Mutations in an antibody Fv modelled against a Roseobacteraceae nucleotidyltransferase domain protein

The target was a polymerase beta nucleotidyltransferase domain-containing protein from Roseobacteraceae.

Target sequence: MTRFEVLLEQRRQLHLKAAMAAWQTIHAQLASKGIEHELFGSLAKGDFREHSDIDLMILGKLTWEERAMVRRIAEDTASNAQVALDLFFAEDFNEKKILALLEH

Starting Fv, heavy (HC) and light (LC) chains, each numbered sequentially: VH: EVQLVESGGGLVQPGGSLRLSCAASGLILGFFSMSWVRQAPGKGLEWVSVFGVVGKKDNADSVKGRFTISRDNSKNTLYLQMNSLRAEDTAVYYCARQRYRGNFTVWGQGTTVTVSS VL: DIQMTQSPSSLSASVGDRVTITCRASQSIDDYLNWYQQKPGKAPKLLIYAADELASGVPSRFSGSGSGTDFTLTISSLQPEDFAIYYCQEGTGSSYRTTFGPGTKVDIK

In silico complex, binder last:
Amino acid sequence: MTRFEVLLEQRRQLHLKAAMAAWQTIHAQLASKGIEHELFGSLAKGDFREHSDIDLMILGKLTWEERAMVRRIAEDTASNAQVALDLFFAEDFNEKKILALLEH
Amino acid sequence: EVQLVESGGGLVQPGGSLRLSCAASGLILGFFSMSWVRQAPGKGLEWVSVFGVVGKKDNADSVKGRFTISRDNSKNTLYLQMNSLRAEDTAVYYCARQRYRGNFTVWGQGTTVTVSS
Amino acid sequence: DIQMTQSPSSLSASVGDRVTITCRASQSIDDYLNWYQQKPGKAPKLLIYAADELASGVPSRFSGSGSGTDFTLTISSLQPEDFAIYYCQEGTGSSYRTTFGPGTKVDIK
């Protein structure tokens, strides 16, 4: 492994650590409020890369207040960690689309 | 690579106890719904117990009151405490990641529990 | 709770045959029905979800159909690696509870 490849791998590991910490924070806050959710995409599969997003599906029906709270928690946490976030609310999609997104 | 590895199976007398473990690598168990599914020799699959992503637990009626699912996030390990074991609990026990609408997308290799005198 | 049945319990078929397996739920489960394949000594593998959606990496010879209470798994041209036991499974409701069918064994004729 070249010196460049070593440095690149170190940066990837730092970004993964930041993403995992952000995810743990989001998860803990959503879980404490009983908000069902499901992680998917590269982080869920264990192949997270430097420019990968956190992919998060929020399940169930939510009030407007709950949706606003979820957005604030997830987006602020991801922004503070400098990690990209794709946030989805299952109630906005039909079942086929939900399942297609979550297959990975 | 994502792997689930069950352990803790063995031979036990009726009325006895065992604790099964499911160690995960390549994923953090606490972020997903996780289930135990068992299969008696020559029989079909039977869902046993679930630890939901937000901490909700449930058991199949056949094991309710006898089995307790739990999770240790610091060890990234799921557990099934089995008490008051009966001959009909003899099976291969799998742990599996449960996705939306019950999809079991990742399975372990299973651990064998034999309840016999 | 929902009871699942499968038909037939076993069948024998030759490579190249079209195989059809049915699954019946005791009450409507809409399209929340999954199919799994299990080979001896191995864990099950997801084939079909949402009654008719092919899981990633599953060959196109597998297909699912149905809704409500009656569901079908079809293998259009049976291959040697398809000899296995097939299970249906319902995934209804907001709970994580689920029920598997009793299985259908597909053997070499």

All structures and effects on binding were computed, not measured.

1. HC Y100→L changed a CDR-H3 tyrosine that lay against target L59, E95, I98, L99 and L102, hydrogen bonding to E95 and, through its backbone, to E38. With this mutation, the binder appeared in the model to bind far less tightly than the starting design, which was kept. The complex could not be modelled reliably. Leucine probably lacked the reach to cover this hydrophobic patch, and it had no hydroxyl for E95.

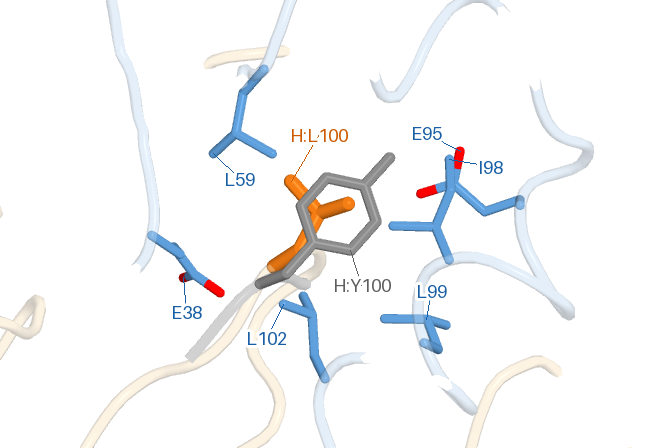
HC Y100→L, with the old side chain in gray, the new in orange, and target E38, L59, E95, I98, L99 and L102 in blue. Dashes in these pictures mark polar contacts in a single prediction; the text goes by what most predictions agree on, which may be fewer bonds.

2. HC F32→R replaced a CDR-H1 phenylalanine that rested on target A44. The model expected binding to fall sharply, and the starting design was retained. No dependable binding geometry emerged. A long, charged side chain was presumably a poor partner for alanine's methyl group.

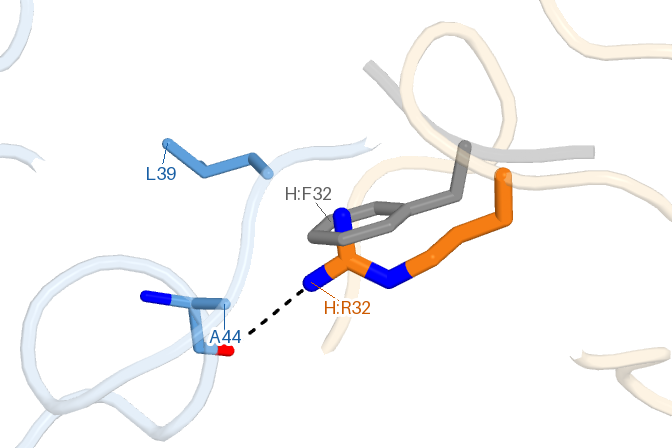
HC F32→R beside target L39 and A44.

3. HC F32→V put a small, branched residue in place of the same ring on target A44. This candidate was a much worse predicted binder than the starting design and was dropped. Its placement on the target was also uncertain. Hydrophobicity alone seemed insufficient here, suggesting that the ring's size or shape mattered.

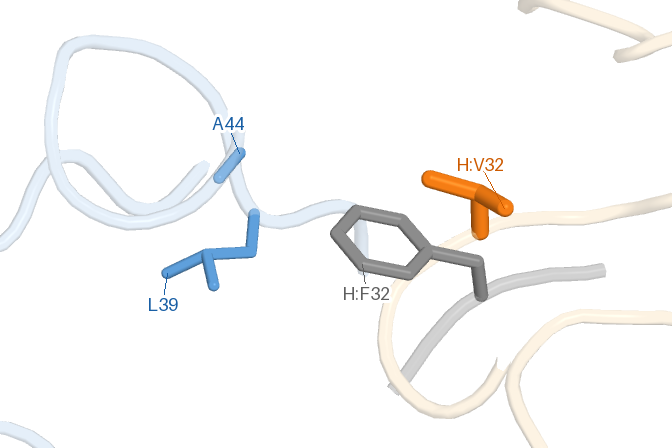
HC F32→V beside target L39 and A44.

4. HC F31→W enlarged a CDR-H1 ring that contacted target M20, W23 and L39. Carrying it, the binder formed a stronger predicted interaction than the starting design, and it became the best design so far. Tryptophan kept those partners and added L43, although HC I28 lost contact with M20 and HC R99 no longer lay against L102. The larger ring probably filled this hydrophobic site more completely.

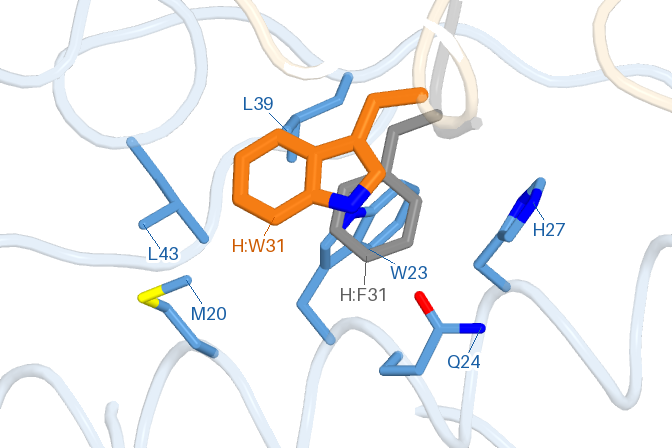
HC F31→W among target M20, W23, Q24, H27, L39 and L43.

5. HC G30→T added a side chain to a CDR-H1 glycine whose backbone hydrogen bonded to target H27. The predicted effect was inconsequential, and glycine was kept. The backbone bond persisted, while HC V53 lost contact with target H37. Threonine found no partner of its own, which may explain why it offered no advantage.

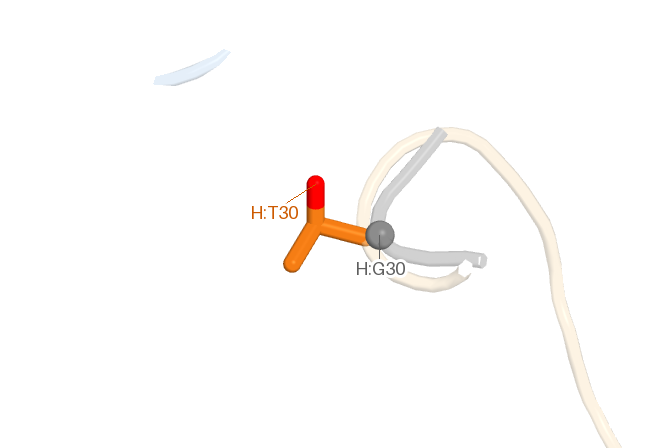
HC G30→T, with no target residue near enough to be drawn.

6. HC Y100→V shortened the residue that spanned target L59, E95, I98 and L102 and hydrogen bonded to E38 and E95. With valine, the modelled binder appeared to bind far less tightly than the best design so far, so tyrosine stayed. Only the L59 contact and the backbone bond to E38 survived. As with leucine, an aliphatic side chain seemed unable to replace the ring and its hydroxyl.

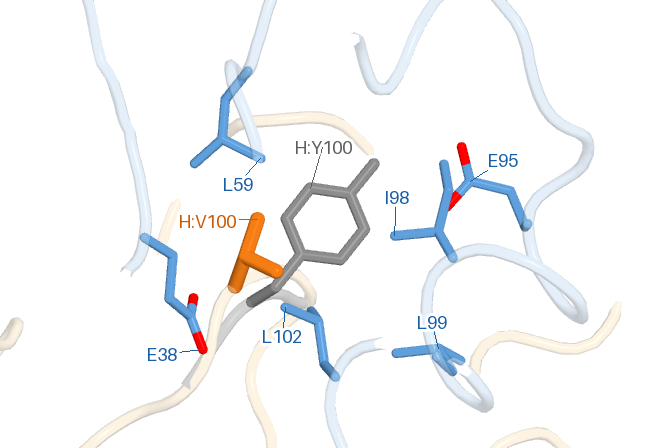
HC Y100→V with target E38, L59, E95, I98, L99 and L102.

7. HC V54→L lengthened a CDR-H2 residue that sat against target A31, G34 and E36. The model expected binding to fall steeply, and the mutation was discarded. Leucine added a contact with I35, but HC V53 left H37 and LC E53 lost its salt bridge to target K96. The extra bulk may have shifted the antibody on the target.

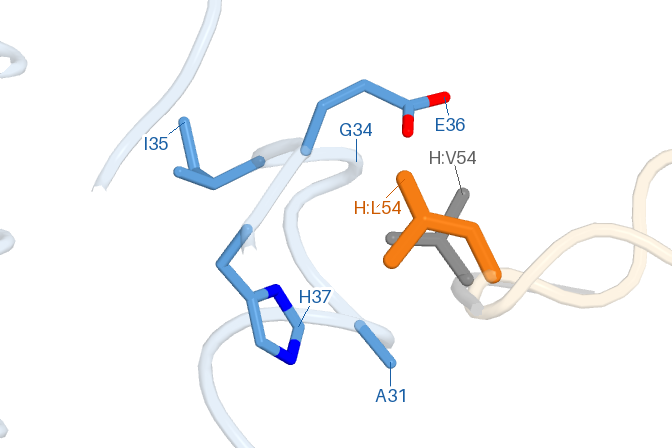
HC V54→L beside target A31, G34, I35, E36 and H37.

8. HC G30→P introduced a rigid residue where the backbone bonded to target H27. This candidate was predicted to be a far worse binder than the best design so far and was not kept. The bond to H27 remained, so the contacts did not explain the result. Proline may have strained the loop next to HC W31.

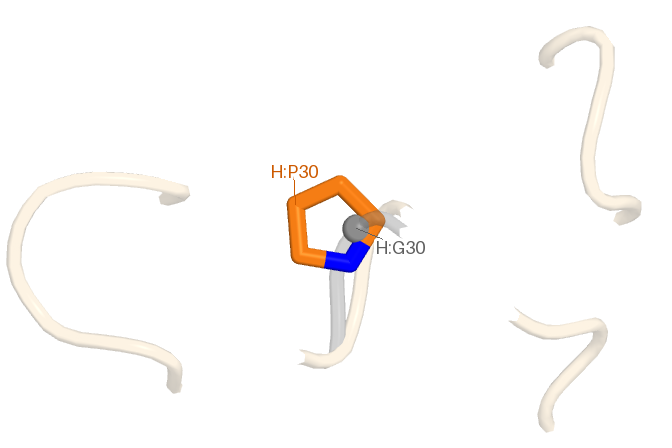
HC G30→P, with no target residue within drawing range.

9. HC V54→T exchanged a methyl for a hydroxyl in the side chain touching target A31, G34 and E36. The resulting interaction was computed to be stronger than that of the best design so far, and the mutation was carried forward. Threonine preserved all of these contacts and added a hydrogen bond to E36. It probably succeeded by supplying a polar partner while keeping valine's shape.

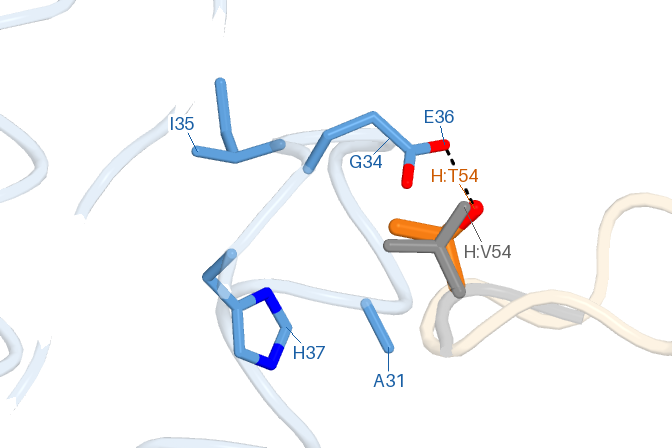
HC V54→T beside target A31, G34, I35, E36 and H37.

10. HC F32→Y, HC T54→S and LC D31→E were made together. The original residues had, respectively, touched target A44, contacted A31, G34 and E36, and formed a salt bridge with K96. The predicted verdict was detrimental, and none was adopted. Tyrosine only grazed L39 and A44, serine kept the E36 hydrogen bond but lost A31, and glutamate lost the salt bridge. Looser contacts were a plausible cause, though no single mutation could be blamed.

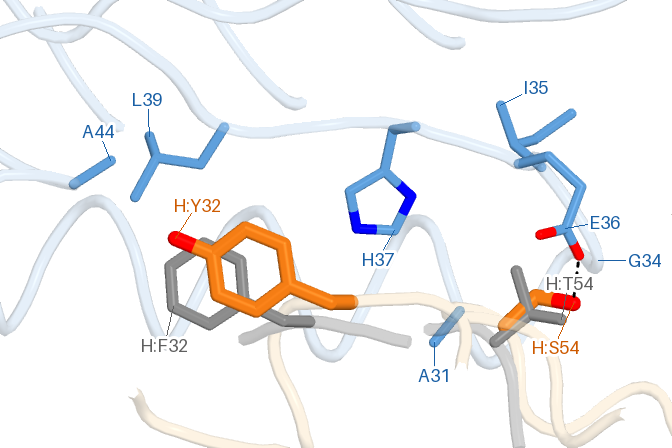
HC T54→S and HC F32→Y with target A31, G34, E36, H37, L39 and A44.

11. HC G30→R, HC F32→L and LC Y49→H altered the residue bonded to target H27, the ring on A44, and a framework tyrosine lying against L99 and E103. With these, the binder appeared in the model to bind far less tightly, and the best design so far stood. Arginine gained a hydrogen bond to Q24, but leucine made no lasting contact and histidine retained only L99. Loss of the HC F32 ring may have contributed, as in earlier candidates, but the effects could not be separated.

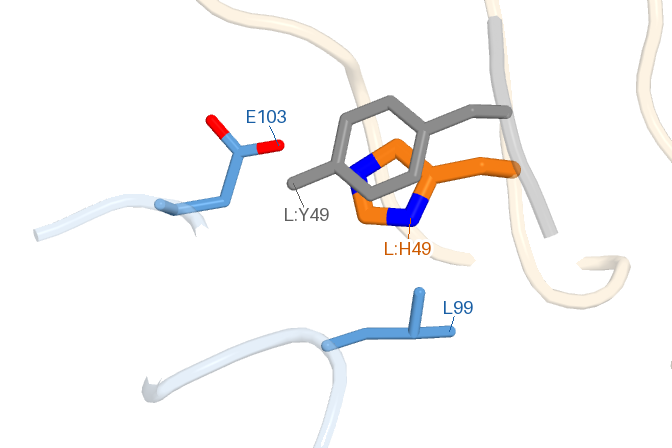
LC Y49→H beside target L99 and E103.

12. HC W31→F reverted the tryptophan, which in the best design so far contacted target M20, W23, L39 and L43 and hydrogen bonded to Q24. The model expected a large fall in binding, so tryptophan was retained. Phenylalanine touched M20, W23 and Q24 but lost L39, L43 and the hydrogen bond. Both the breadth of the indole ring and its NH donor may have counted.

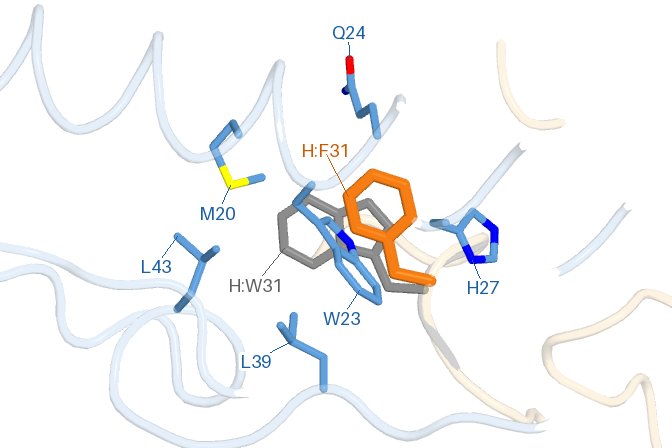
HC W31→F among target M20, W23, Q24, H27, L39 and L43.

13. HC W31→V placed a small aliphatic residue at the same site among target M20, W23, Q24, L39 and L43. This candidate was a far worse predicted binder than the best design so far and was set aside. Valine reached only W23 and L39. HC I28 regained M20, but this apparently could not make up for the missing ring.

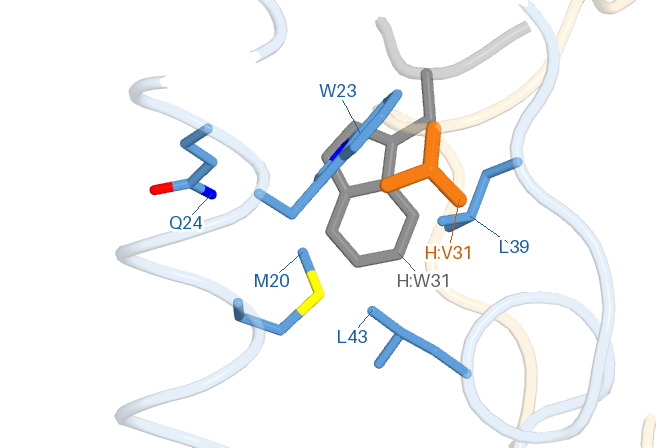
HC W31→V with target M20, W23, Q24, L39 and L43.

14. HC W31→Q substituted a flexible amide for the ring that covered this site and bonded to target Q24. The modelled interaction was much weaker than that of the best design so far, which was unchanged. Glutamine touched only W23 and made no bond to Q24. Hydrogen bonding capacity without a broad nonpolar face seemed of little use here.

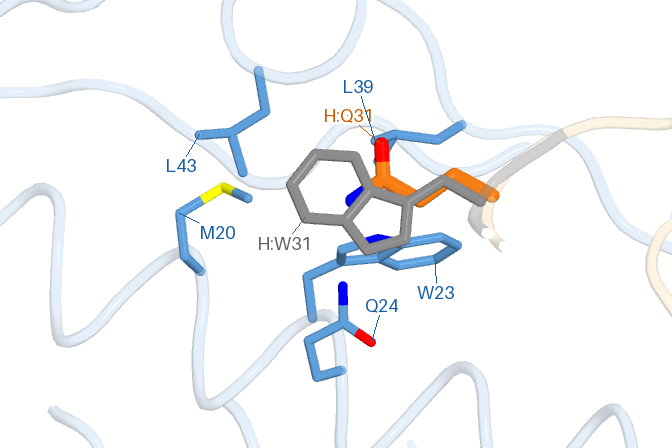
HC W31→Q with target M20, W23, Q24, L39 and L43.

15. HC V53→L extended a CDR-H2 residue that rested on target H37. The predicted effect was strongly detrimental, and valine was kept. Leucine touched both H27 and H37, while neighbouring HC T54 lost G34. As at HC position 54, added bulk may have displaced the loop despite making an extra contact.

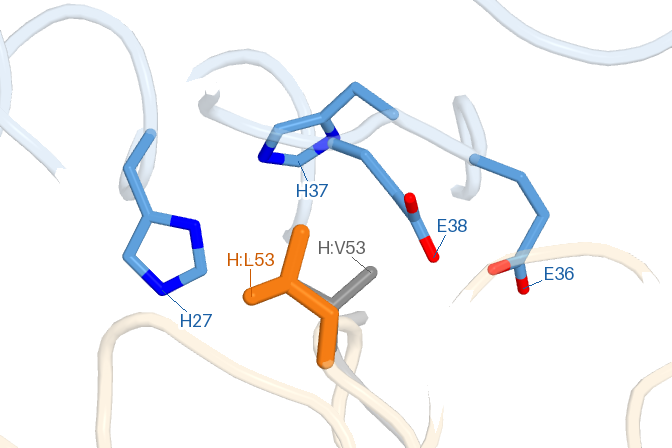
HC V53→L beside target H27, E36, H37 and E38.

16. HC G30→D, HC R97→N and LC Y32→H were combined. The glycine backbone had bonded to target H27, the CDR-H3 arginine had only brushed E38 and L39, and the CDR-L1 tyrosine had touched and hydrogen bonded to E95. With these mutations, the modelled binder appeared to bind more tightly than the best design so far, and all were carried forward. Aspartate added a side-chain hydrogen bond to H27, asparagine made no steady contact, and histidine touched E95 without bonding to it. Elsewhere, HC R99 bonded to the L39 backbone and LC Y49 to E103, although LC D31 came near the like-charged E95. The new hydrogen bonds may have helped, but no mutation was tested alone.

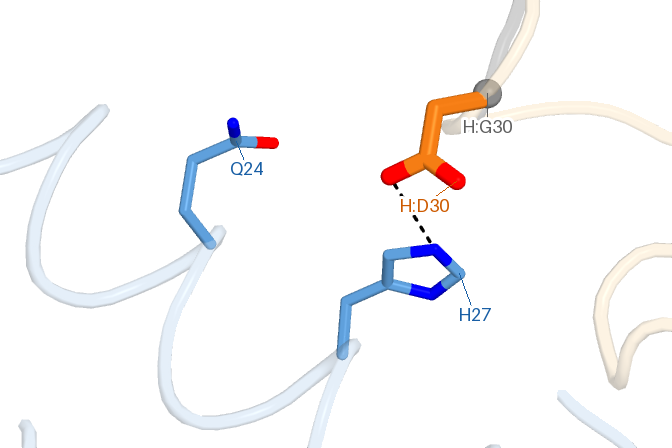
HC G30→D beside target Q24 and H27.

17. HC F32→S replaced the ring on target A44 with a small polar group. The model expected binding to fall relative to the best design so far, and phenylalanine stayed. Serine made no persistent contact, and the bonds from HC R99 to L39 and from LC Y49 to E103 disappeared. The ring may therefore have helped to position the wider interface.

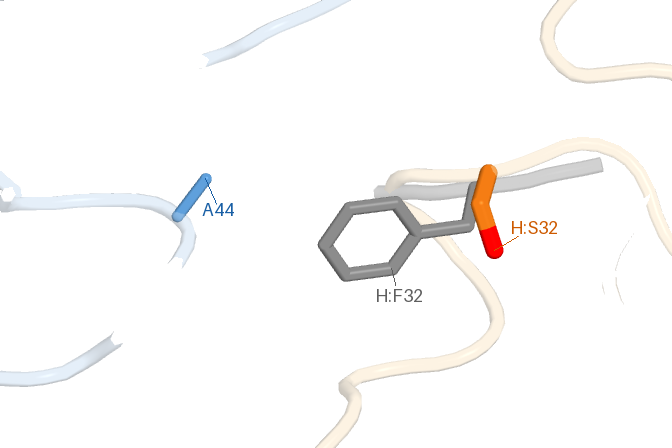
HC F32→S beside target A44.

18. LC Y49→N shortened the framework residue that touched target L99 and hydrogen bonded to E103. This candidate was predicted to be about as good a binder as the best design so far, and it was not adopted. Asparagine only grazed L99 and lost the bond to E103, suggesting that these contacts contributed little.

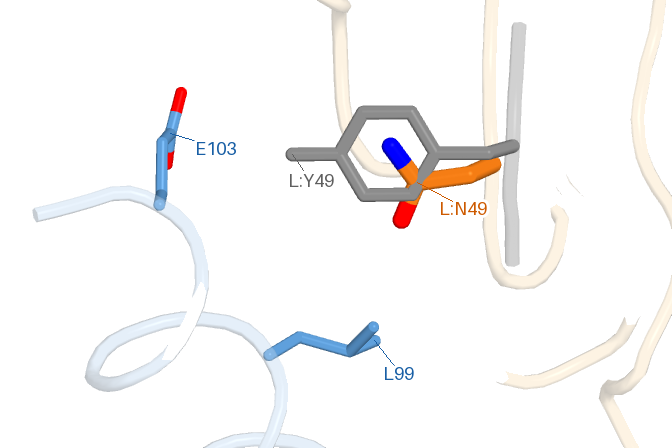
LC Y49→N beside target L99 and E103.

The best design overall was candidate 16, carrying HC G30→D, F31→W, V54→T and R97→N with LC Y32→H. It was predicted to bind far better than the starting design, and its interface was modelled with confidence.

Final sequence: VH: EVQLVESGGGLVQPGGSLRLSCAASGLILDWFSMSWVRQAPGKGLEWVSVFGVTGKKDNADSVKGRFTISRDNSKNTLYLQMNSLRAEDTAVYYCANQRYRGNFTVWGQGTTVTVSS VL: DIQMTQSPSSLSASVGDRVTITCRASQSIDDHLNWYQQKPGKAPKLLIYAADELASGVPSRFSGSGSGTDFTLTISSLQPEDFAIYYCQEGTGSSYRTTFGPGTKVDIK

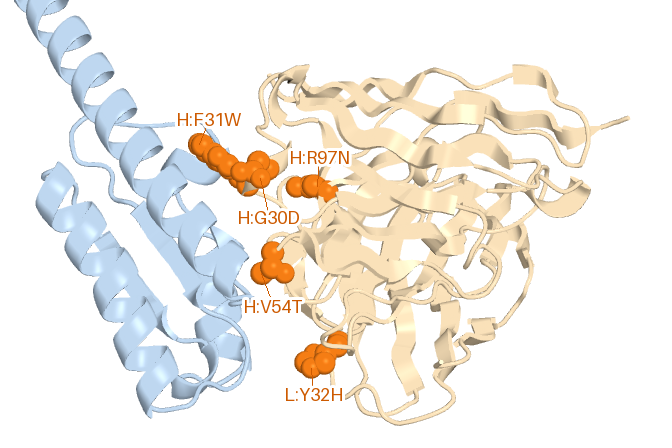
The final complex, with the target in pale blue, the binder in pale orange and side chains that differ from the start as orange spheres.

For this target, the predictions favored aromatic residues at three HC positions: tryptophan at 31 against target M20, W23, Q24, L39 and L43; phenylalanine at 32 on A44; and tyrosine at 100, spanning L59 and the E95 to L102 helix while bonding to E95. They also favored compact, beta-branched residues in CDR-H2, with HC V53 on target H37 and HC T54 bonding to E36. HC R99 and R101 formed salt bridges with target E38 and E95 but were never varied. HC position 30 tolerated threonine, and aspartate there bonded to target H27 within a favorable combination, while LC Y49 appeared replaceable by asparagine. The predictions argued against smaller or non-aromatic replacements for the three rings, leucine at HC 53 or 54, and proline at HC 30.